Nanobody variants against an enterobacterial DNA ligase

A protein surface rich in glutamate is awkward to bind, because carboxylates that lose their water need polar partners in return. This site, on a segment of DNA ligase from Enterobacteriaceae, mixes such groups with leucines and an arginine on its helices, beside a proline-containing loop.

Target sequence: MEPIEQQLTELRTTLRHHEYLYHVMDAPEIPDAEYDRLMRELRELEAQRPDLITPDSPTQRVARRR

Starting nanobody (VHH), numbered sequentially along the chain, as is the target: QVKLQESGGGLVQPGESLTLSCAVSVRLSSFQRLGWYRQAPGKQREMVASILLKTVTKYLDSVKGRFTVSRDNTKNTVKLQMNSLKPEDTAIYYCNAERFTDYDSYDYWGQGTQVTVSS

All structures and all gains or losses in binding described here are computed, and none has been checked by experiment.

In the starting model, the binder's CDR2 loop lies against the target helices, while CDR3 reaches toward the target loop around E29 and P31. Each variant is made from, and compared with, the working design, meaning the best one so far.

The first variant is L52R/E98S, and predicted binding is greatly reduced. Binder L52 rests against target L38 and E41, and binder E98 forms a salt bridge with target R37. The swaps bring a charge to a partly nonpolar contact and remove the arginine's partner. Either could be costly, but the variant has no reliable pose to inspect.

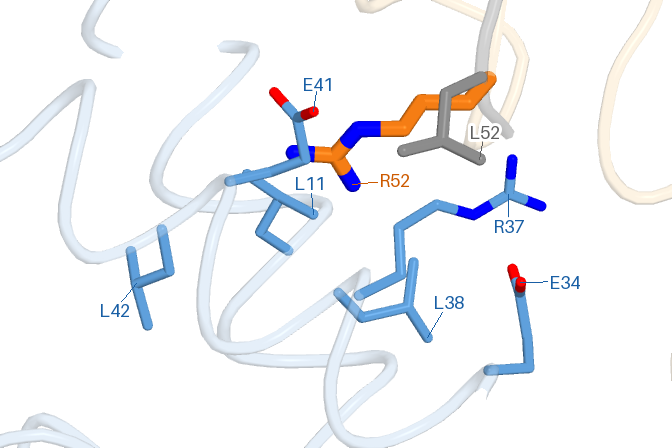
L52R overlaid on the earlier pose near target L38 and E41, with the old side chain gray, the new one orange and target residues blue. Dashes in these pictures mark polar contacts in a single prediction; the text goes by what most predictions agree on, which may be fewer bonds.

L53I/T55R also sharply reduces predicted binding. Binder L53 sits among target E10, L11, T14 and L38. Binder T55 touches target Q6 and E10 and hydrogen-bonds to E10, with backbone hydrogen bonds to Q7 and E10 as well. The variant cannot be placed with confidence. Isoleucine branches closer to the backbone and arginine is much longer than threonine, so either may disturb a close fit.

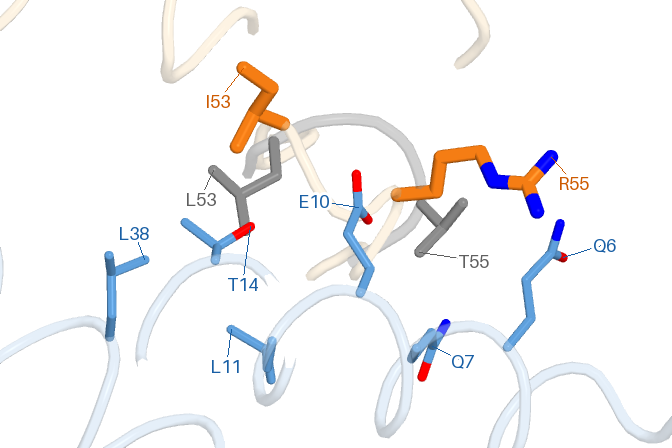
L53I/T55R overlaid on the earlier pose beside target Q7, E10, L11 and T14.

With V56T/F100Y, predicted binding is again much reduced. Binder V56 contacts target Q7 and L11, while binder F100 lies against target P31 and E34. Both swaps introduce a hydroxyl, which is expensive to bury without a partner. That explanation is tentative, since no dependable complex emerges.

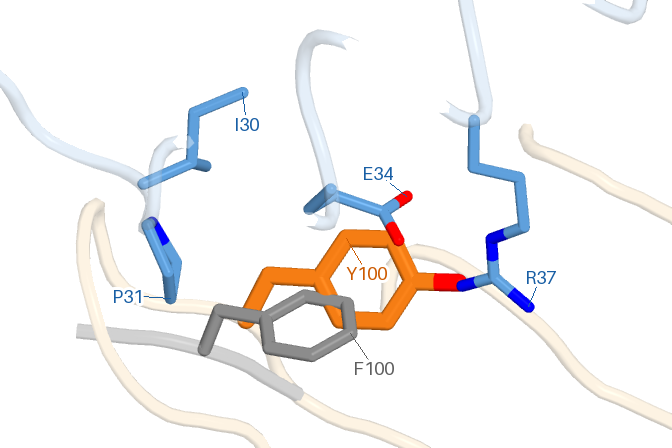
F100Y superimposed on the earlier pose near target P31 and E34.

E98V/F100I brings a large reduction in predicted binding. Valine cannot replace the salt bridge to target R37, and isoleucine lacks the flat ring that meets target P31. The new contacts are uncertain and the two effects cannot be separated. The starting sequence remains the working design.

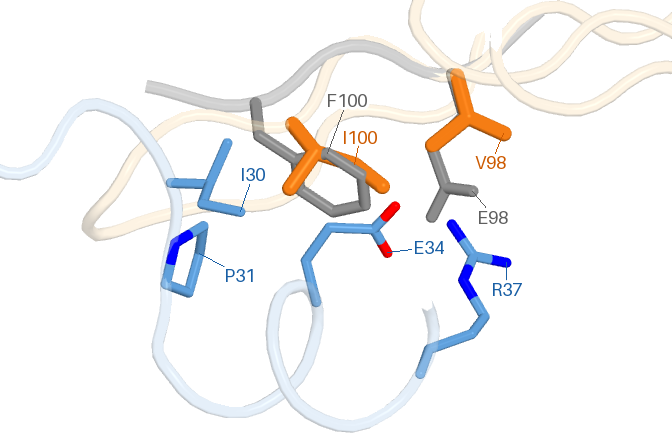
E98V/F100I on the earlier pose, with target P31, E34 and R37.

F100H/D102R improves predicted binding. Binder H100 gives up the phenylalanine's contact with target P31, but stays against E34 and hydrogen-bonds to it. At binder position 102, aspartate lay against target E29, whereas arginine touches both P28 and E29, with a hydrogen bond between its backbone and that of E29. A positive side chain plausibly suits this acidic loop better, though either swap may contribute. Both are carried forward.

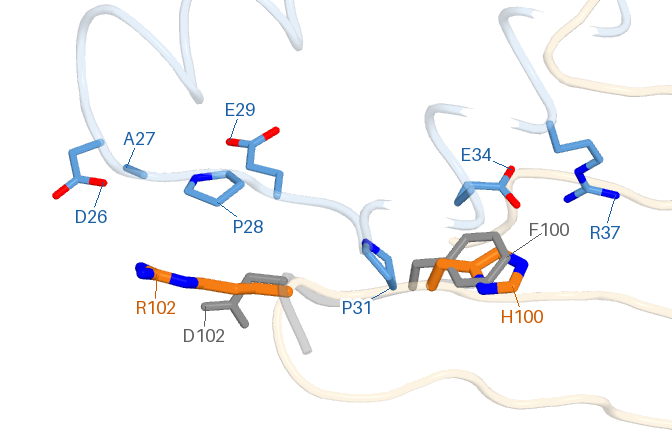
F100H/D102R with target P28, E29, P31 and E34.

For L53I/K54R, predicted binding is strongly reduced. In the working design, L53 fits against the target helices and K54 makes a backbone hydrogen bond to target E10; the variant finds no trustworthy pose. L53I has now appeared in two large losses, suggesting that leucine's shape matters, although a second swap accompanies it each time.

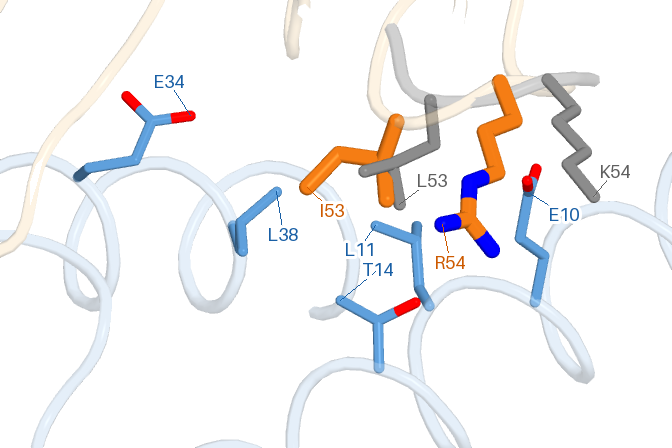
L53I/K54R overlaid on the earlier pose near target E10, L11 and T14.

R33H/L53R reduces predicted binding by a wide margin. Binder R33 sits close to target R37, so histidine might be expected to ease repulsion. However, arginine at binder position 53 puts a charge where leucine met target L11 and L38, which may outweigh any relief. The modelled placement is too uncertain to confirm this.

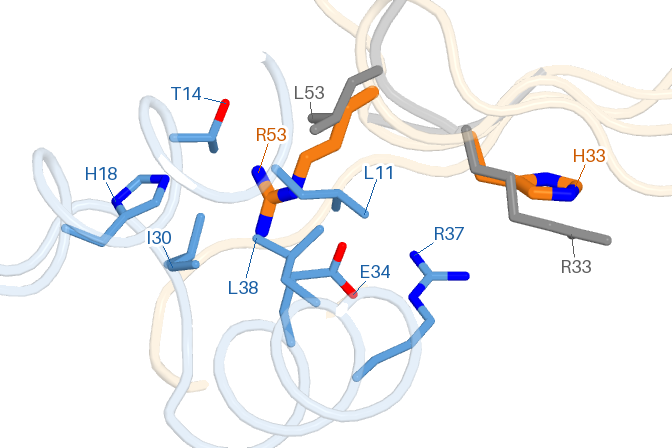
R33H/L53R on the earlier pose, with target L11, T14, R37 and L38.

Next is K54T/H100F, whose predicted binding is greatly reduced. Binder T54 keeps the backbone hydrogen bond to target E10 and adds further hydrogen bonding to it. Binder F100 regains target P31 but loses the histidine's hydrogen bond to E34. Removing a positive charge near an acidic surface may hurt, but the contacts alone do not explain so large a drop.

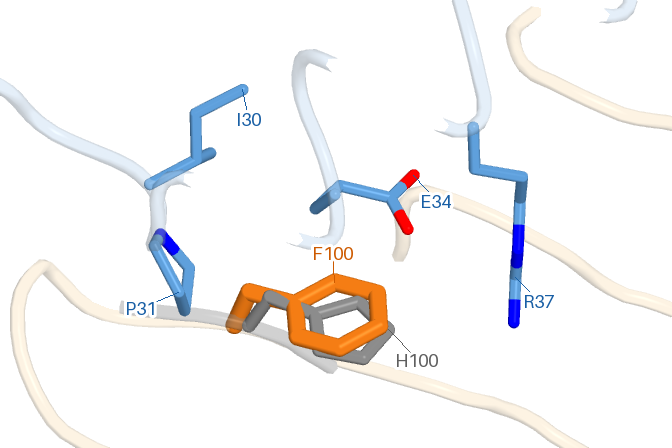
H100F beside target I30, P31, E34 and R37.

With R33W/Y103E, predicted binding is improved. Where binder R33 faced the like charge of target R37, tryptophan lies against R37 and E41 and hydrogen-bonds to E34. An indole suits such a spot, offering a broad face to long charged side chains and an NH to a carboxylate. Binder position 103 has no persistent target contact before or after, so R33W is the likelier cause, though it is not tested alone. Binder L53 loses touch with target L38. Both swaps join the working design.

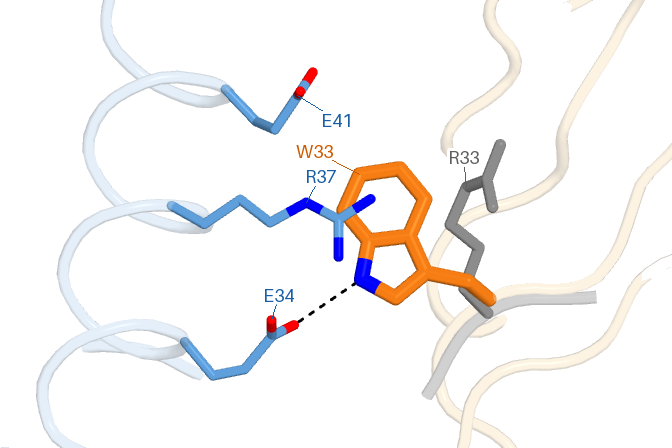
R33W among target E34, R37 and E41.

H100F/T101N improves predicted binding further. Binder F100 trades the hydrogen bond to target E34 for broader packing across I30, P31 and E34. Binder N101, like the threonine before it, only grazes the target loop. Elsewhere, binder Q32 now hydrogen-bonds to target E34 and touches L38, while binder R102 lets go of target E29 and stays on P28.

H100F was earlier part of a large loss, so either its companion swap or its surroundings matter. Perhaps histidine becomes dispensable once binder Q32 and W33 satisfy target E34. This variant becomes the working design.

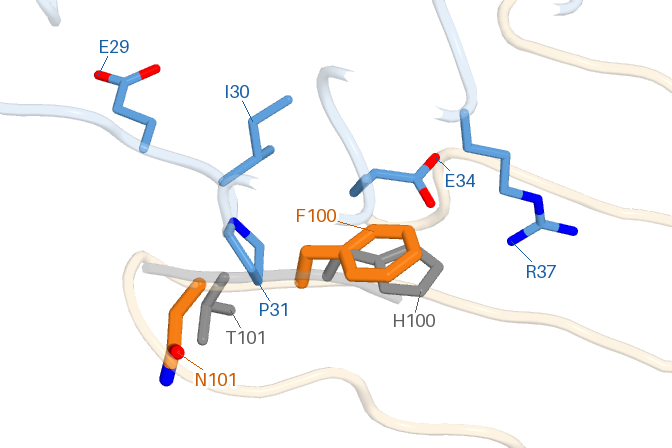
H100F/T101N with target E29, I30, P31 and E34.

K54I/N101P leaves predicted binding much reduced. The nanobody adopts a different pose, in which binder position 54, formerly backbone-bonded to target E10, meets target E19, Y22 and Y35. Binder P101 keeps no lasting contact. Proline may constrain CDR3, and isoleucine may favor a more hydrophobic patch, but the new contacts do not appear to compensate for the old arrangement.

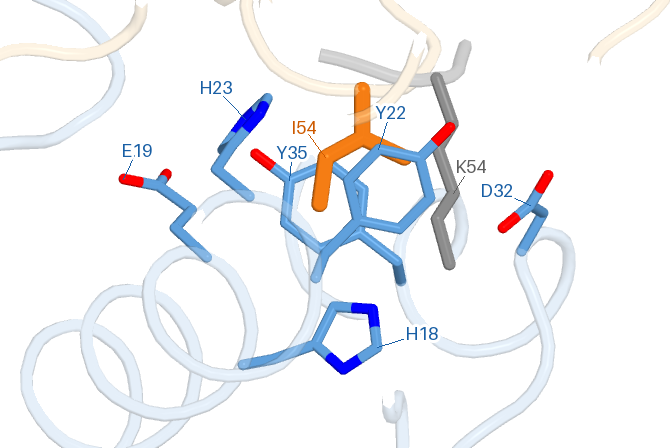
K54I near target E19, Y22 and Y35, with the earlier binder overlaid on the variant's pose.

For T55S/R102D, the result is a steep reduction in predicted binding. Serine preserves the hydrogen bonds to target Q7 and E10 but, lacking threonine's methyl, loses the packing against Q6 and E10. Binder D102 recovers contact and backbone bonding with target E29, at the price of bringing acids together. Binder K54 gains contact with target E10, but binder Q32 loses its hydrogen bond to target E34 and its contact with L38, and binder F100 leaves target I30. Poorer packing and charge repulsion are both plausible causes.

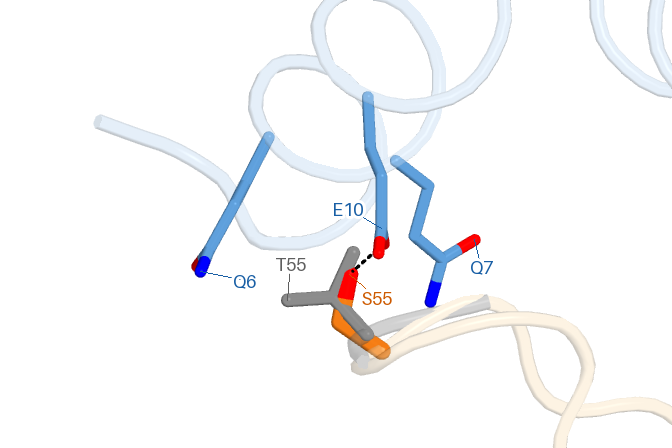
T55S beside target Q6, Q7 and E10.

Q32M/W33N greatly reduces predicted binding. Methionine touches target I30 instead of E34 and L38, and the small asparagine reaches R37 but not E41. Neither position now hydrogen-bonds to target E34, and binder F100 loses target I30. Binder L53 regains target L38 and binder E98 is no longer near the like charge of target E34, but these benefits seem too small to offset the weakened CDR1 contacts.

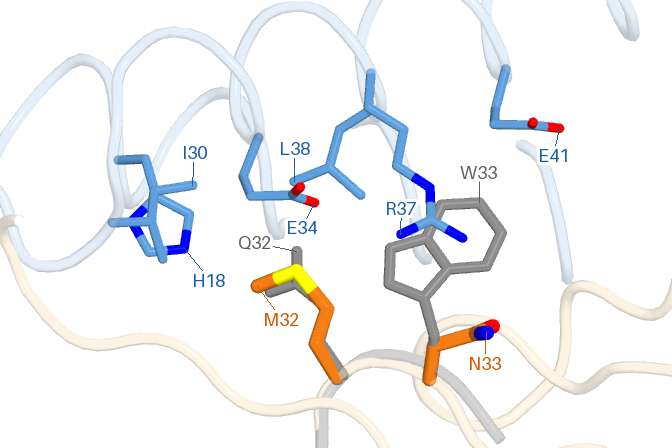
Q32M/W33N with target I30, E34, R37, L38 and E41.

With L53G/F100Y, predicted binding is severely reduced. Glycine removes the side chain resting on target E10 and T14 and may loosen CDR2, while tyrosine adds a hydroxyl to the ring that meets target I30 and P31. As with the earlier variant containing F100Y, no convincing pose results and the blame cannot be divided.

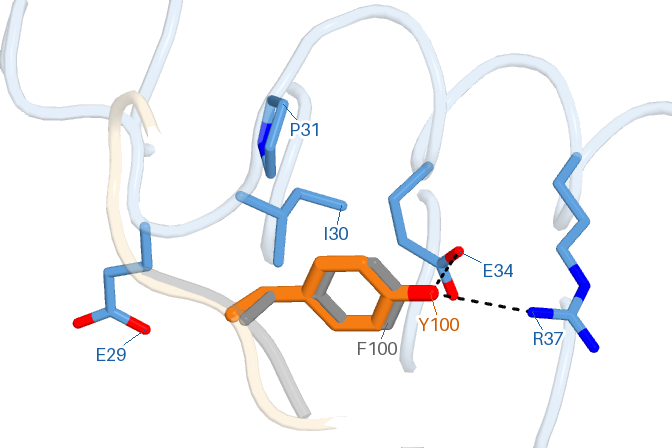
F100Y near target I30, P31 and E34.

N101T/R102D restores two starting residues, and predicted binding is sharply reduced. Binder position 101 brushes the target loop with either side chain, while position 102 shifts from target P28 to E29. The contacts change little, so repulsion between aspartate and the acidic loop is a reasonable inference. It agrees with every variant that changes position 102, although none changes it alone.

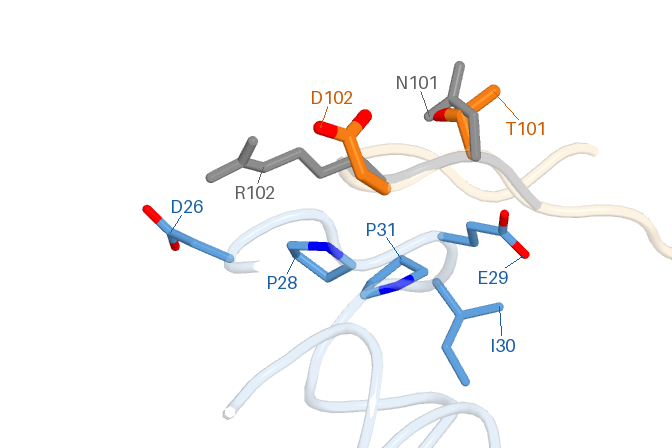
N101T/R102D along target D26, P28, E29, I30 and P31.

V56L/N101T gives a large reduction in predicted binding. Binder V56 fits against target Q7 and L11, where leucine may be too bulky, but the variant's position is too uncertain to show it. N101T is shared with the preceding variant, so asparagine may also matter in a way its slight contacts do not reveal.

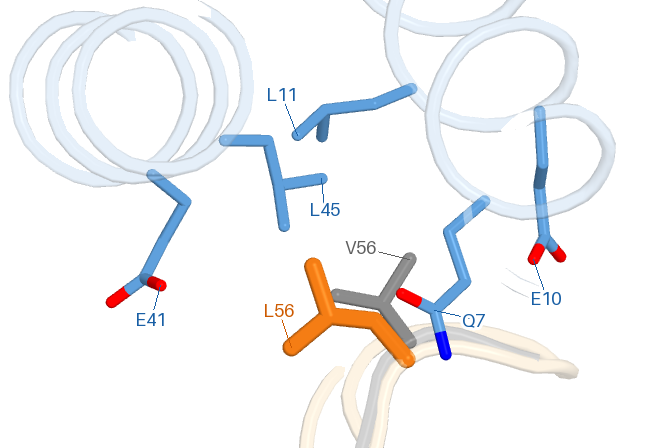
V56L near target Q7, L11 and L45.

For E98W/D104M, predicted binding is heavily reduced. Binder E98 lies near the like charge of target E34 but pairs with R37, and binder D104 only skims target P31. No reliable pose is found with the two hydrophobic replacements. Every variant that removes E98 fares badly, consistent with a valuable salt bridge, though each carries another swap.

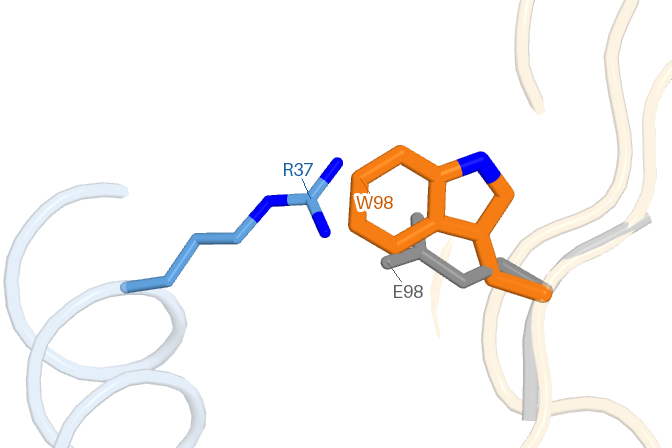
E98W superimposed on the earlier pose beside target R37.

The best design overall is the one reached with H100F/T101N. It differs from the start by R33W/T101N/D102R/Y103E, with position 100 back at phenylalanine. Its predicted binding is greatly improved over the start, and its interface is modelled with confidence.

Final sequence: QVKLQESGGGLVQPGESLTLSCAVSVRLSSFQWLGWYRQAPGKQREMVASILLKTVTKYLDSVKGRFTVSRDNTKNTVKLQMNSLKPEDTAIYYCNAERFNREDSYDYWGQGTQVTVSS

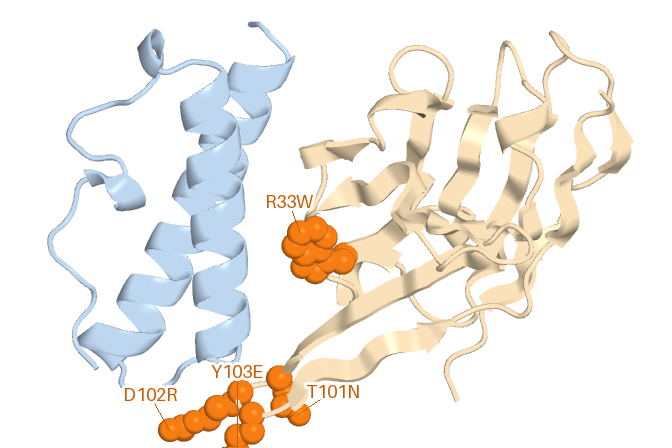
The whole final complex, with the target pale blue, the binder pale orange and side chains that differ from the start as orange spheres.

The predictions favor a binder whose CDR2 fits closely against the target helices. That means leucines at 52 and 53, a compact valine at 56, and a threonine at 55 that both packs and hydrogen-bonds around target E10. Binder K54 adds backbone bonding there, and binder K58, never varied, forms salt bridges with target E41 and E44.

Around target E34 and R37, they favor neutral hydrogen-bond donors in CDR1, namely Q32 and the large aromatic W33, with an acid at binder position 98 to pair with target R37. Toward the target loop, they favor binder F100, N101 and a positive R102. Because the swaps come in pairs, these individual preferences remain inferences. On that footing, the changes to avoid are added charge or altered shape in the CDR2 packing residues, loss of K54 or E98, a small or positive side chain at 33, tyrosine or isoleucine at 100, proline at 101, and an acid at 102 facing target E29.